# Reading the interface between a minibinder and YjhB

The target was YjhB, a NUDIX-family ADP-ribose pyrophosphatase from Pseudonocardiaceae: MPRNPGVGVIVRRGAQVLLGRREKAGESVSWSVPGGTLEDGESFEQAAVRELAEETGLQAAAATVFGLGLTPVEGGGTVWTAGALAHDVTGEPQVLATHEFTELAWFDPDALPEVLFGPTRFVLDRWAGRPSAASRVAYTLEAR

The starting design was a 63-residue minibinder: MTDKEVIEILKKYTVEELLEMVKKSPMLLVGIAELFDRDYVQKTGRKDVSVKEAIEYLKKKYN

In silico complex, binder last:
Amino acid sequence: MPRNPGVGVIVRRGAQVLLGRREKAGESVSWSVPGGTLEDGESFEQAAVRELAEETGLQAAAATVFGLGLTPVEGGGTVWTAGALAHDVTGEPQVLATHEFTELAWFDPDALPEVLFGPTRFVLDRWAGRPSAASRVAYTLEAR
Amino acid sequence: MTDKEVIEILKKYTVEELLEMVKKSPMLLVGIAELFDRDYVQKTGRKDVSVKEAIEYLKKKYN
């Protein structure tokens, strides 16, 4: 069956961004933004808010899509991944999706972890206005 | 969305209207991106495109 698109969520605290540490068996350790695959009928904003709550307990009032890219997946093939910025976030992050993350931490965008999950690199690069090698093609949604 | 459905929507709405619509509709945004990827990106090797540029190109092509 065709794969629904995914969303990666930028969560800010001051200048810092929230990442989760992935430690899955058979894989290298990597860091990722919160996120996941859209459910049927879901908007990118709805998925961003839902995934953030499910994975971290953080409550976002809204989320704004800023980019879309065609990113590789493990096992071959590609998936469309959107980057979204969470707005008016409340709460303190908790590791609620222990099958996804072993740790949540705030990072300076100028001192990101060396090993990033592929879709996360696209999301972070697009957020920063940098070209991304992690996607085959990137689309920018312009605000104005 | 099918390419035919995307093309029909591209003909019906202005660039500015489409830019607002894609913010709320993943099906439309992905549909536009998939059509542009096949029509232009794969043939030219472009890797970084604005959604506005993609919409403008497709509207002109399928006018």
């Amino acid at each position: 069956m065709p794969r629904n698109p995914g969303v990666g969520v930028i969560v800010r605290r001051g200048a810092q961004v929230l990442l989760g540490r992935r430690e899955k068996a058979g894989e290298s350790v990597s860091w990722s933004v919160p996120g996941g695959t859209l459910e049927d009928g879901e908007s990118f904003e709805q998925a961003a808010v839902r995934e953030l709550a499910e994975e971290t307990g953080l409550q976002a009032a809204a989320a704004t899509v800023f980019g879309l890219g065609l990113t590789p997946v493990e096992g071959g093939g590609t998936v469309w991944t959107a980057g979204a910025l969470a707005h008016d976030v409340t709460g303190e992050p908790q590791v609620l999706a222990t099958h996804e993350f072993t740790e949540l931490a705030w990072f300076d965008p100028d001192a990101l972890p060396e090993v990033l999950f592929g879709p996360t690199r696209f999301v972070l690069d697009r957020w920063a206005g940098r070209p991304s090698a992690a996607s085959r093609v990137a689309y920018t949604l312009e605000a104005r | 969305m099918t390419d035919k459905e995307v093309i029909e929507i591209l003909k019906k709405y202005t660039v500015e209207e489409l830019l607002e619509m894609v913010k709320k509709s993943p099906m439309l945004l992905v549909g536009i991106a998939e059509l542009f990827d096949r029509d232009y990106v794969q043939k030219t090797g472009r890797k970084d495109v604005s959604v506005k540029e993609a919409i403008e190109y497709l509207k002109k092509k399928y006018n």

The binder's third helix lay across a largely nonpolar patch of the target that included Phe44, Leu68 and Trp80. A short binder strand paired with the target strand running from Arg136 to Thr140. All structures and binding effects described here came from model predictions, and none is an experimental finding.

Each variant was built on the best design so far, called the template, and compared with it.

## The helix and the neighboring strand

L29M/V30I changed adjacent residues in the binder's third helix. Leu29 had touched the target's Leu68 and Leu141, and Val30 its Pro5 and Trp80. Against the starting design, predicted binding was stronger, and this variant became the template. Met29 rested on Leu68, while Ile30 kept the valine's partners. Slightly longer nonpolar side chains may have filled the patch better, though the contacts showed no clear cause.

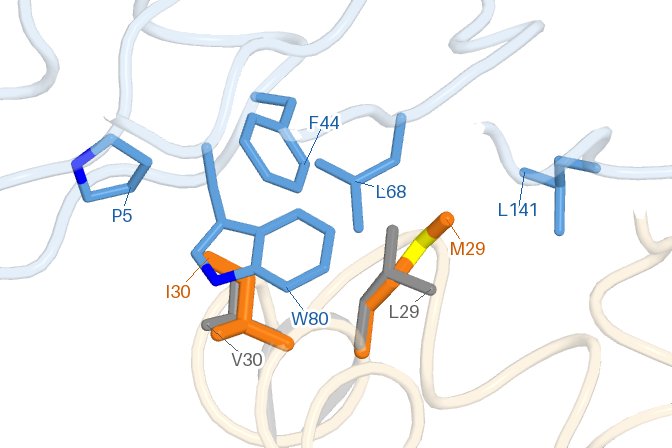
L29M/V30I beside target Pro5, Phe44, Leu68, Trp80 and Leu141, with old side chains in gray, new ones in orange and target residues in blue. Only one of the repeated predictions is pictured each time, with dashes for its possible hydrogen bonds; the text goes by what most predictions agree on, which may be fewer bonds.

K47R/S50D moved to the binder's strand and the loop before it. Lys47 had a backbone hydrogen bond with target Ala138, and Ser50 only grazed Tyr139 and Thr140. With the template as the baseline, predicted affinity stayed about level, so neither replacement was kept. Arg47 added hydrogen bonds to the target backbone at Ser132, Ser135 and Arg136, while Asp50 hardly made contact. The new bonds may have done little more than replace bonds to water.

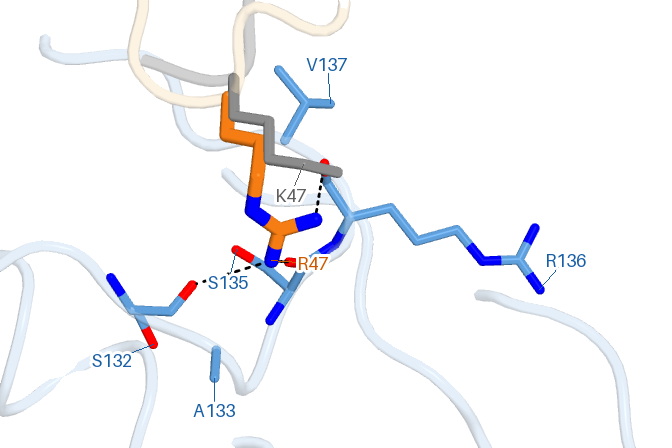
K47R with target Ser132, Ser135 and Arg136.

P26T/I30M returned to the helix, where Pro26 sat against target Leu38, Ser43 and Phe44, and Ile30 against Pro5 and Trp80. The modelled hold on the target became much looser. Thr26 hydrogen-bonded to the backbone of Phe44 but left Leu38 and Ser43. Met30 touched Phe44, Leu68 and Trp80 but no longer Pro5. Either loss of packing could have been responsible.

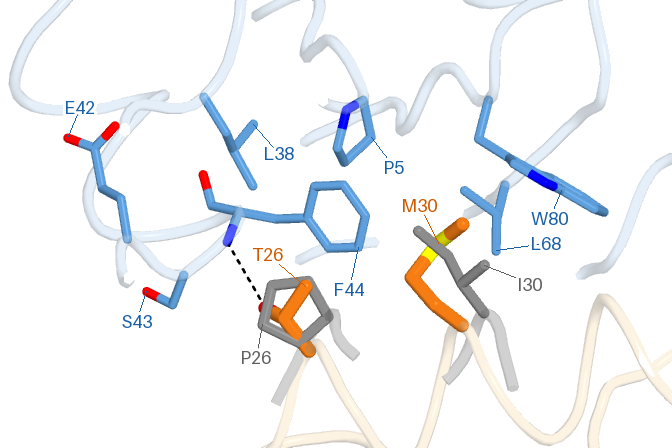
P26T/I30M among target Pro5, Leu38, Ser43, Phe44 and Trp80.

## Along the paired strands

V49Y replaced a binder valine that leaned on target Tyr139 and formed backbone hydrogen bonds with Ala138 and Thr140. Engineered into the template, it tightened predicted binding and was carried forward. Tyr49 preserved those contacts and also reached Val137, while the binder's Lys47 and Asp48 picked up contacts with the nearby target loop. The ring probably covered more of the target strand than valine could.

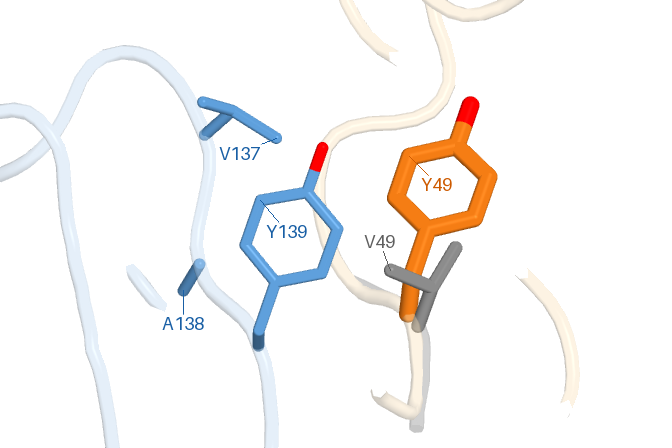
V49Y alongside target Val137, Ala138 and Tyr139.

Next came D37F/D48E. The binder's Asp37 had only brushed target Val137 and Tyr139, while Asp48 formed a salt bridge with Arg126 and a hydrogen bond with Ser132. The pair was predicted to enhance affinity and joined the template. Phe37 packed against Val137. Glu48 kept the salt bridge, touched Pro131 and bonded to the backbone of Ser132. Both a ring in place of a charge beside nonpolar surface and a longer reach for the acid were plausible gains.

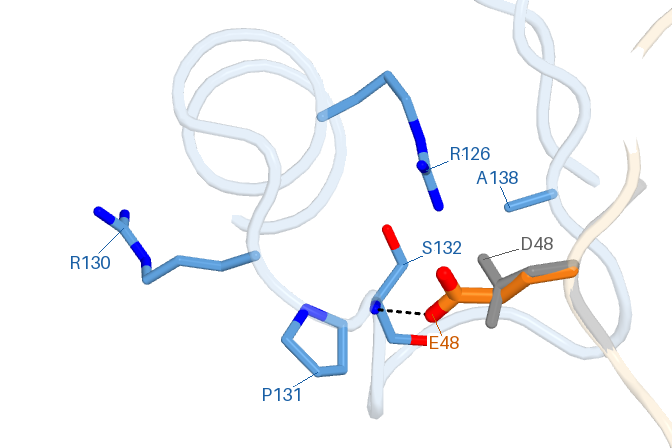
D48E near target Arg126, Pro131 and Ser132.

In E34Q/Y49H, the outgoing Glu34 had packed on and hydrogen-bonded to target Trp80, and Tyr49 had covered Val137 and Tyr139. Compared with the template, modelled binding was stronger, and both replacements were adopted. Gln34 stayed against Trp80 without the hydrogen bond. His49 retained the strand pairing and Tyr139 but gave up Val137. These losses did not explain the improvement, though removing a charge beside the tryptophan may have helped.

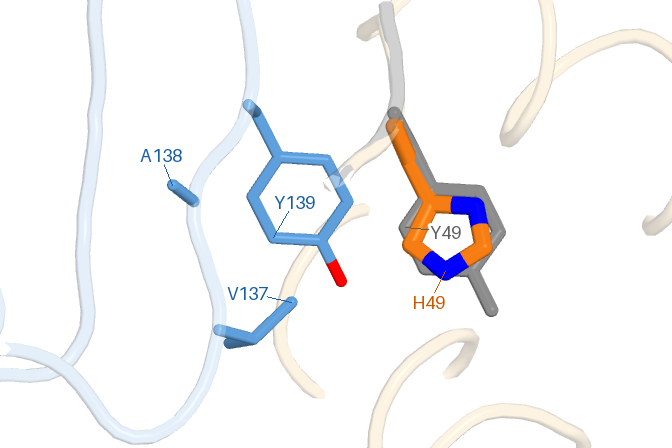
Y49H next to target Val137, Ala138 and Tyr139.

K23F/H49L altered Lys23, in the binder's second helix and without a steady target contact, together with the strand-pairing His49. Predicted affinity fell far below the template's. Phe23 reached target Leu141, but Leu49 lost Tyr139 and the backbone bond to Ala138. The binder's Ala33, Phe36 and Val41 also lost contacts with the target strand, suggesting a wider shift that the new phenylalanine contact could not offset.

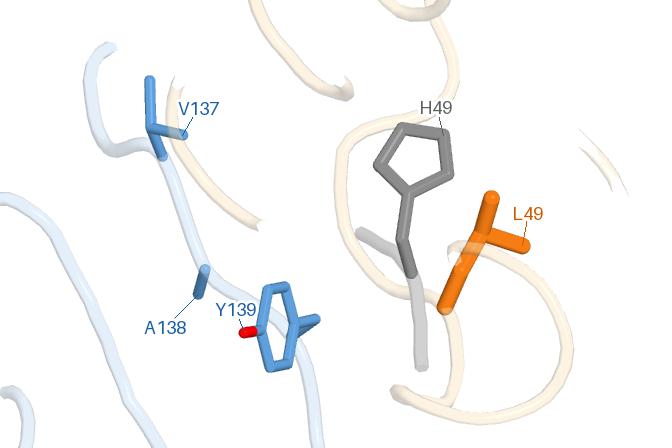
H49L beside target Val137, Ala138 and Tyr139.

## The edges of the site

P26A/S50F changed the binder proline that met target Leu38, Ser43 and Phe44, and the serine that skimmed Tyr139 and Thr140. The computed hold was about as tight as before, and the template stayed unchanged. Ala26 kept Ser43 and Phe44 but lost Leu38, while Phe50 lay against Thr140 and Glu142. The binder's Ile30 also slipped off Leu68, which it touched in this template. Gains and losses may have cancelled, or these edge positions may simply have been tolerant.

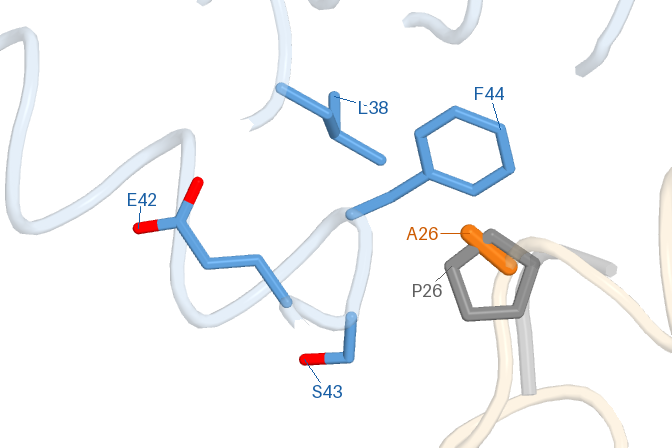
P26A with target Leu38, Ser43 and Phe44.

## Around Trp80 and Tyr139

A33G/F37L trimmed residues a helical turn apart. The binder's Ala33 had nestled against target Trp80 and Tyr139, with a backbone hydrogen bond to the latter. Phe37 by now spanned Leu70, Arg136 and Val137. In the model, the pair loosened binding greatly. Gly33 kept only the hydrogen bond, and Leu37 only Val137. Both lost packing, and glycine may also have made the helix less stable.

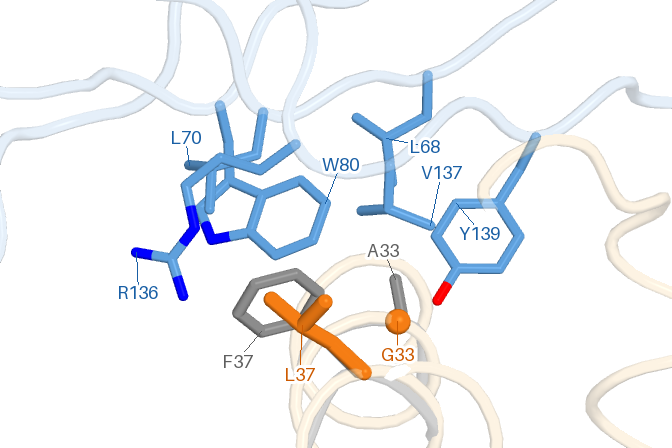
A33G/F37L among target Leu70, Trp80, Arg136, Val137 and Tyr139.

Q34V/F36G replaced the binder's Gln34, which lay on target Trp80, and Phe36, which lay on Tyr139. The prediction marked this combination as strongly affinity-reducing. Val34 still touched Trp80, but Gly36 scarcely reached Tyr139, and the binder's Phe37 came away from Leu70. Losing the ring was a likely cost, although valine and glycine are also both poorer helix formers than the residues they replaced.

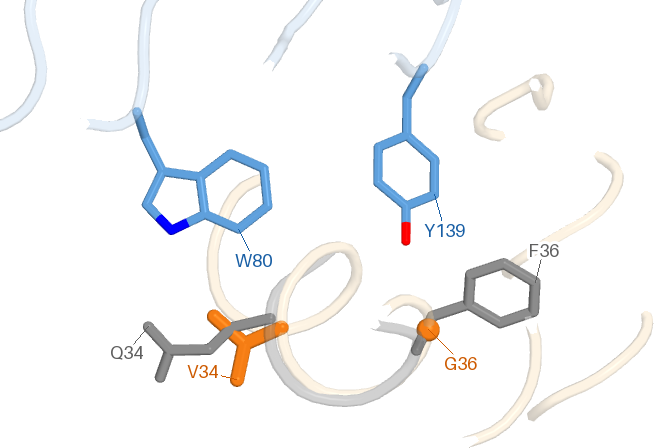
Q34V/F36G with target Trp80 and Tyr139.

F36S/K47I exchanged that same phenylalanine along with Lys47, which packed on target Arg136 and bonded to the backbone of Ala138. Relative to the template, predicted binding was weaker. Ser36 touched and hydrogen-bonded to Tyr139, while Ile47 kept the backbone bond and shifted its packing to Val137. The binder's Met29 lost Leu141, which it reached in this template, and Val51 lost Tyr139. A small polar group was perhaps a poor substitute for the ring, though Ile47 could have contributed.

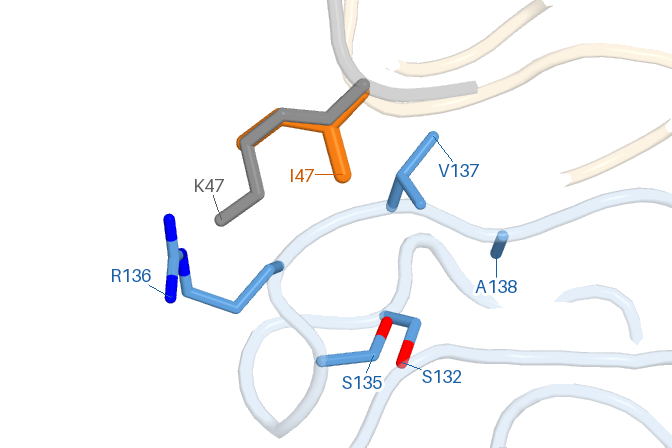
K47I near target Arg136, Val137 and Ala138.

A54I enlarged an alanine in the binder's fourth helix that touched target Tyr139. Measured against the template in the model, this single replacement sharply lowered affinity. Ile54 still met Tyr139, but the binder's Val51 no longer did. The space apparently suited a methyl group, and a branched side chain probably crowded the packing around the tyrosine.

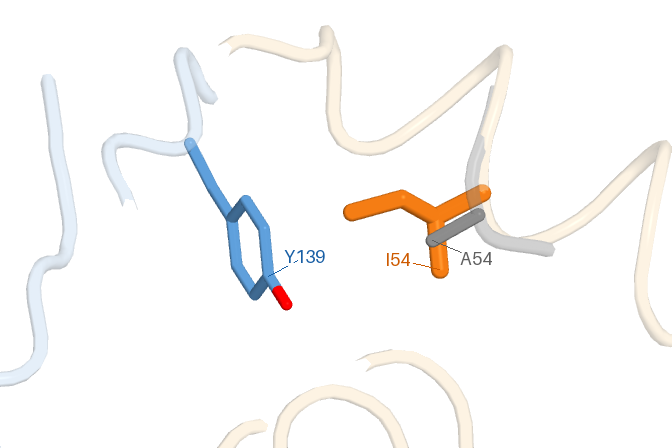
A54I against target Tyr139.

F36Y added just a hydroxyl to the binder ring resting on target Tyr139. The effect was a looser predicted hold. Tyr36 maintained that contact, but the binder's Phe37 lost Arg136 and Val51 lost Tyr139. The hydroxyl gained no hydrogen bond with the target and may have nudged its neighbors out of place.

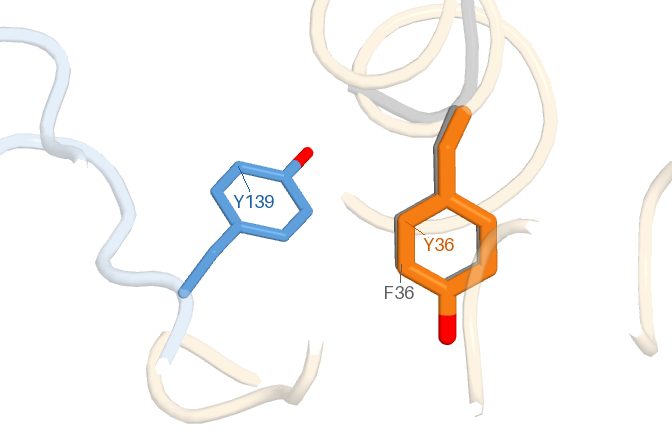
F36Y beside target Tyr139.

A33E/H49N changed the binder from both sides of target Tyr139: Ala33 packed on it and on Trp80, while His49 packed on it and paired with Ala138 and Thr140. Introduced into the template, the pair severely loosened modelled binding. Both new residues barely reached the target, and the backbone hydrogen bonds at these positions vanished. The binder's Met29 and Ile30 lost contacts too. A long, charged side chain in the alanine's space may have pried the surfaces apart, but its effect could not be separated from that of Asn49.

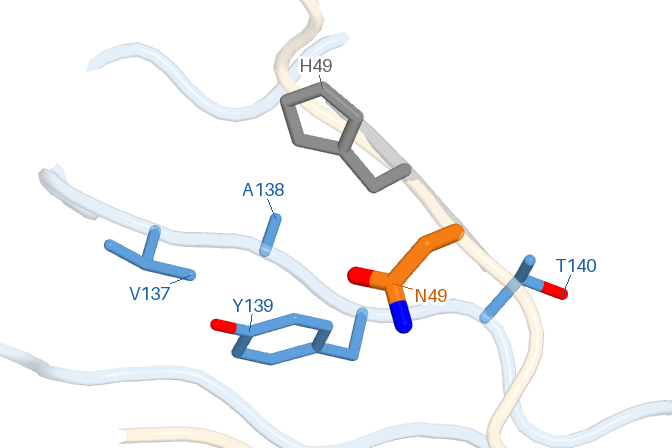
H49N alongside target Ala138, Tyr139 and Thr140.

## The helix's binding face

A33S/F37L revisited the binder alanine against target Trp80 and Tyr139 and the phenylalanine across Leu70, Arg136 and Val137. It was predicted to reduce affinity greatly. Ser33 preserved the alanine's contacts, whereas Leu37 again reached only Val137. That pattern pointed toward the missing ring, although burying a serine hydroxyl could have carried its own penalty.

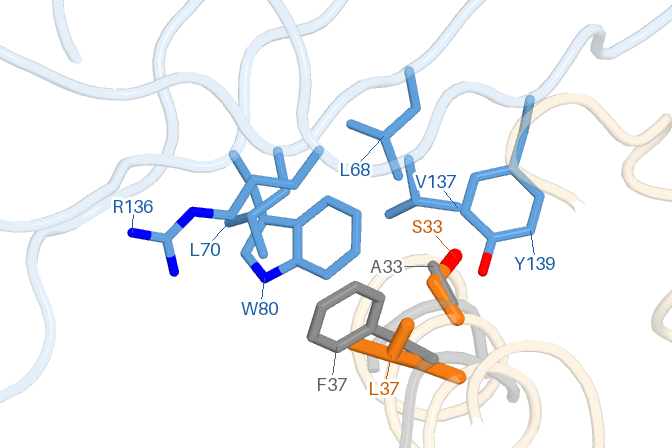
A33S/F37L with target Leu70, Trp80, Arg136, Val137 and Tyr139.

I30N/Q34N placed asparagines along the binder helix. In this template Ile30 contacted target Pro5, Phe44, Leu68 and Trp80, and Gln34 contacted Trp80. Computed binding was far weaker than the template's. Asn30 retained only Trp80, while Asn34 packed on it and gained a hydrogen bond. That bond was probably little compensation for putting a polar amide into a nonpolar hollow.

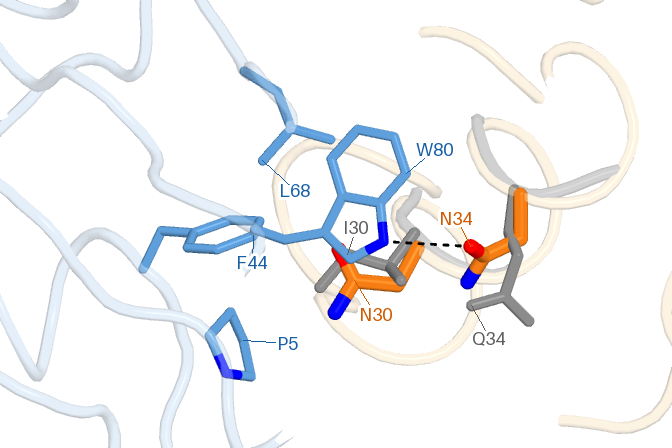
I30N/Q34N among target Pro5, Phe44, Leu68 and Trp80.

Q34M/F37V replaced the binder's glutamine on target Trp80 and its phenylalanine on Leu70, Arg136 and Val137. Predicted affinity dropped well below baseline, a large loss. Met34 stayed on Trp80, but Val37 held only Val137. Like leucine, valine seemed too short to bridge to Leu70 and Arg136, though neither was tested alone.

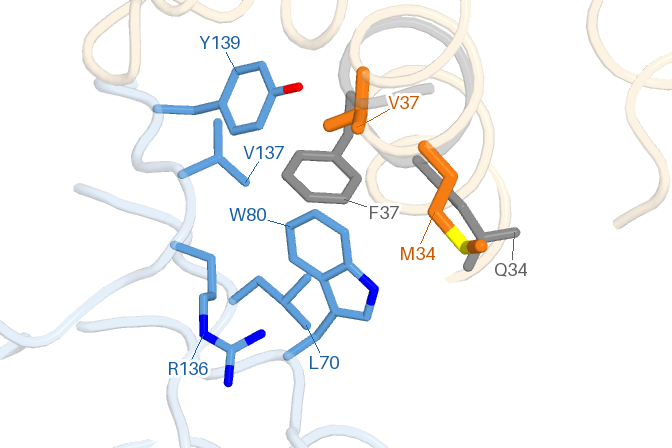
Q34M/F37V with target Leu70, Trp80, Arg136 and Val137.

A33I/K47R enlarged the binder's Ala33, against target Trp80 and Tyr139, and its Lys47, against Arg136 and Ala138. The modelled hold became far looser. Ile33 added Leu68, and Arg47 bonded to the backbone of Ser135 and Arg136. However, the binder's Ile30 lost Phe44 and Leu68, and Phe37 lost Leu70. Since K47R had appeared earlier in a roughly neutral pair, the likelier cause was Ile33 displacing its neighbors.

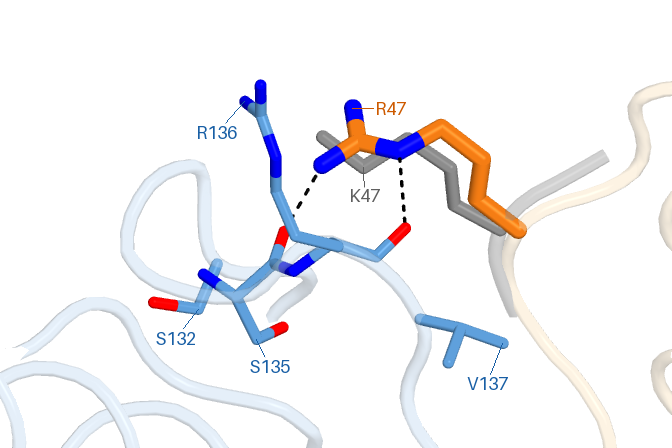
K47R near target Ser135, Arg136 and Val137.

## The assembled interface

The best design overall was the template established by E34Q/Y49H, carrying L29M/V30I/E34Q/D37F/D48E/V49H relative to the start. It was predicted to bind far better than the starting design, with a confidently modelled interface.

Its sequence was: MTDKEVIEILKKYTVEELLEMVKKSPMLMIGIAQLFFRDYVQKTGRKEHSVKEAIEYLKKKYN

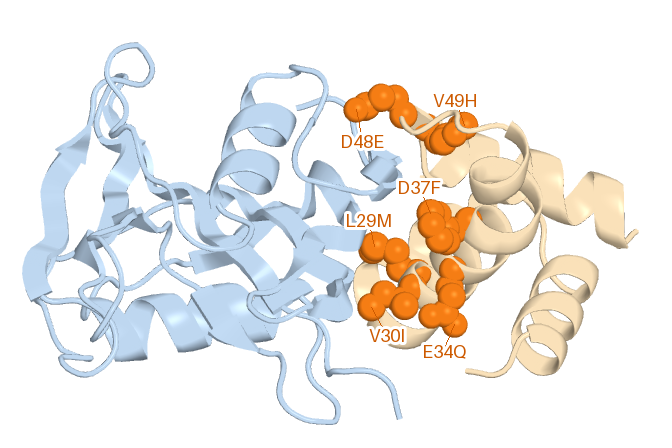
The whole final complex, with the target in pale blue, the binder in pale orange and side chains that differ from the start as orange spheres.

The predictions favored a close-fitting, mostly nonpolar binder helix: Pro26 at target Phe44, Met29 and Ile30 over the Leu68 patch, neutral Gln34 on Trp80, Phe36 on Tyr139, and Phe37 bridging Leu70, Arg136 and Val137. Alanine was favored at binder positions 33 and 54, where room around Tyr139 appeared limited.

They also favored unbroken backbone pairing from binder Lys47, His49 and Val51 to target Ala138 and Thr140, a ring at position 49, and an acid such as Glu48 facing Arg126. Binder position 50 looked permissive.

The changes to avoid, by these predictions, were extra bulk at 54, a hydroxyl on the ring at 36 and, less certainly because they came in pairs, departures from alanine at 33, smaller side chains at 36 or 37, and a polar one at 30. New hydrogen bonds did not rescue variants that gave up nonpolar packing.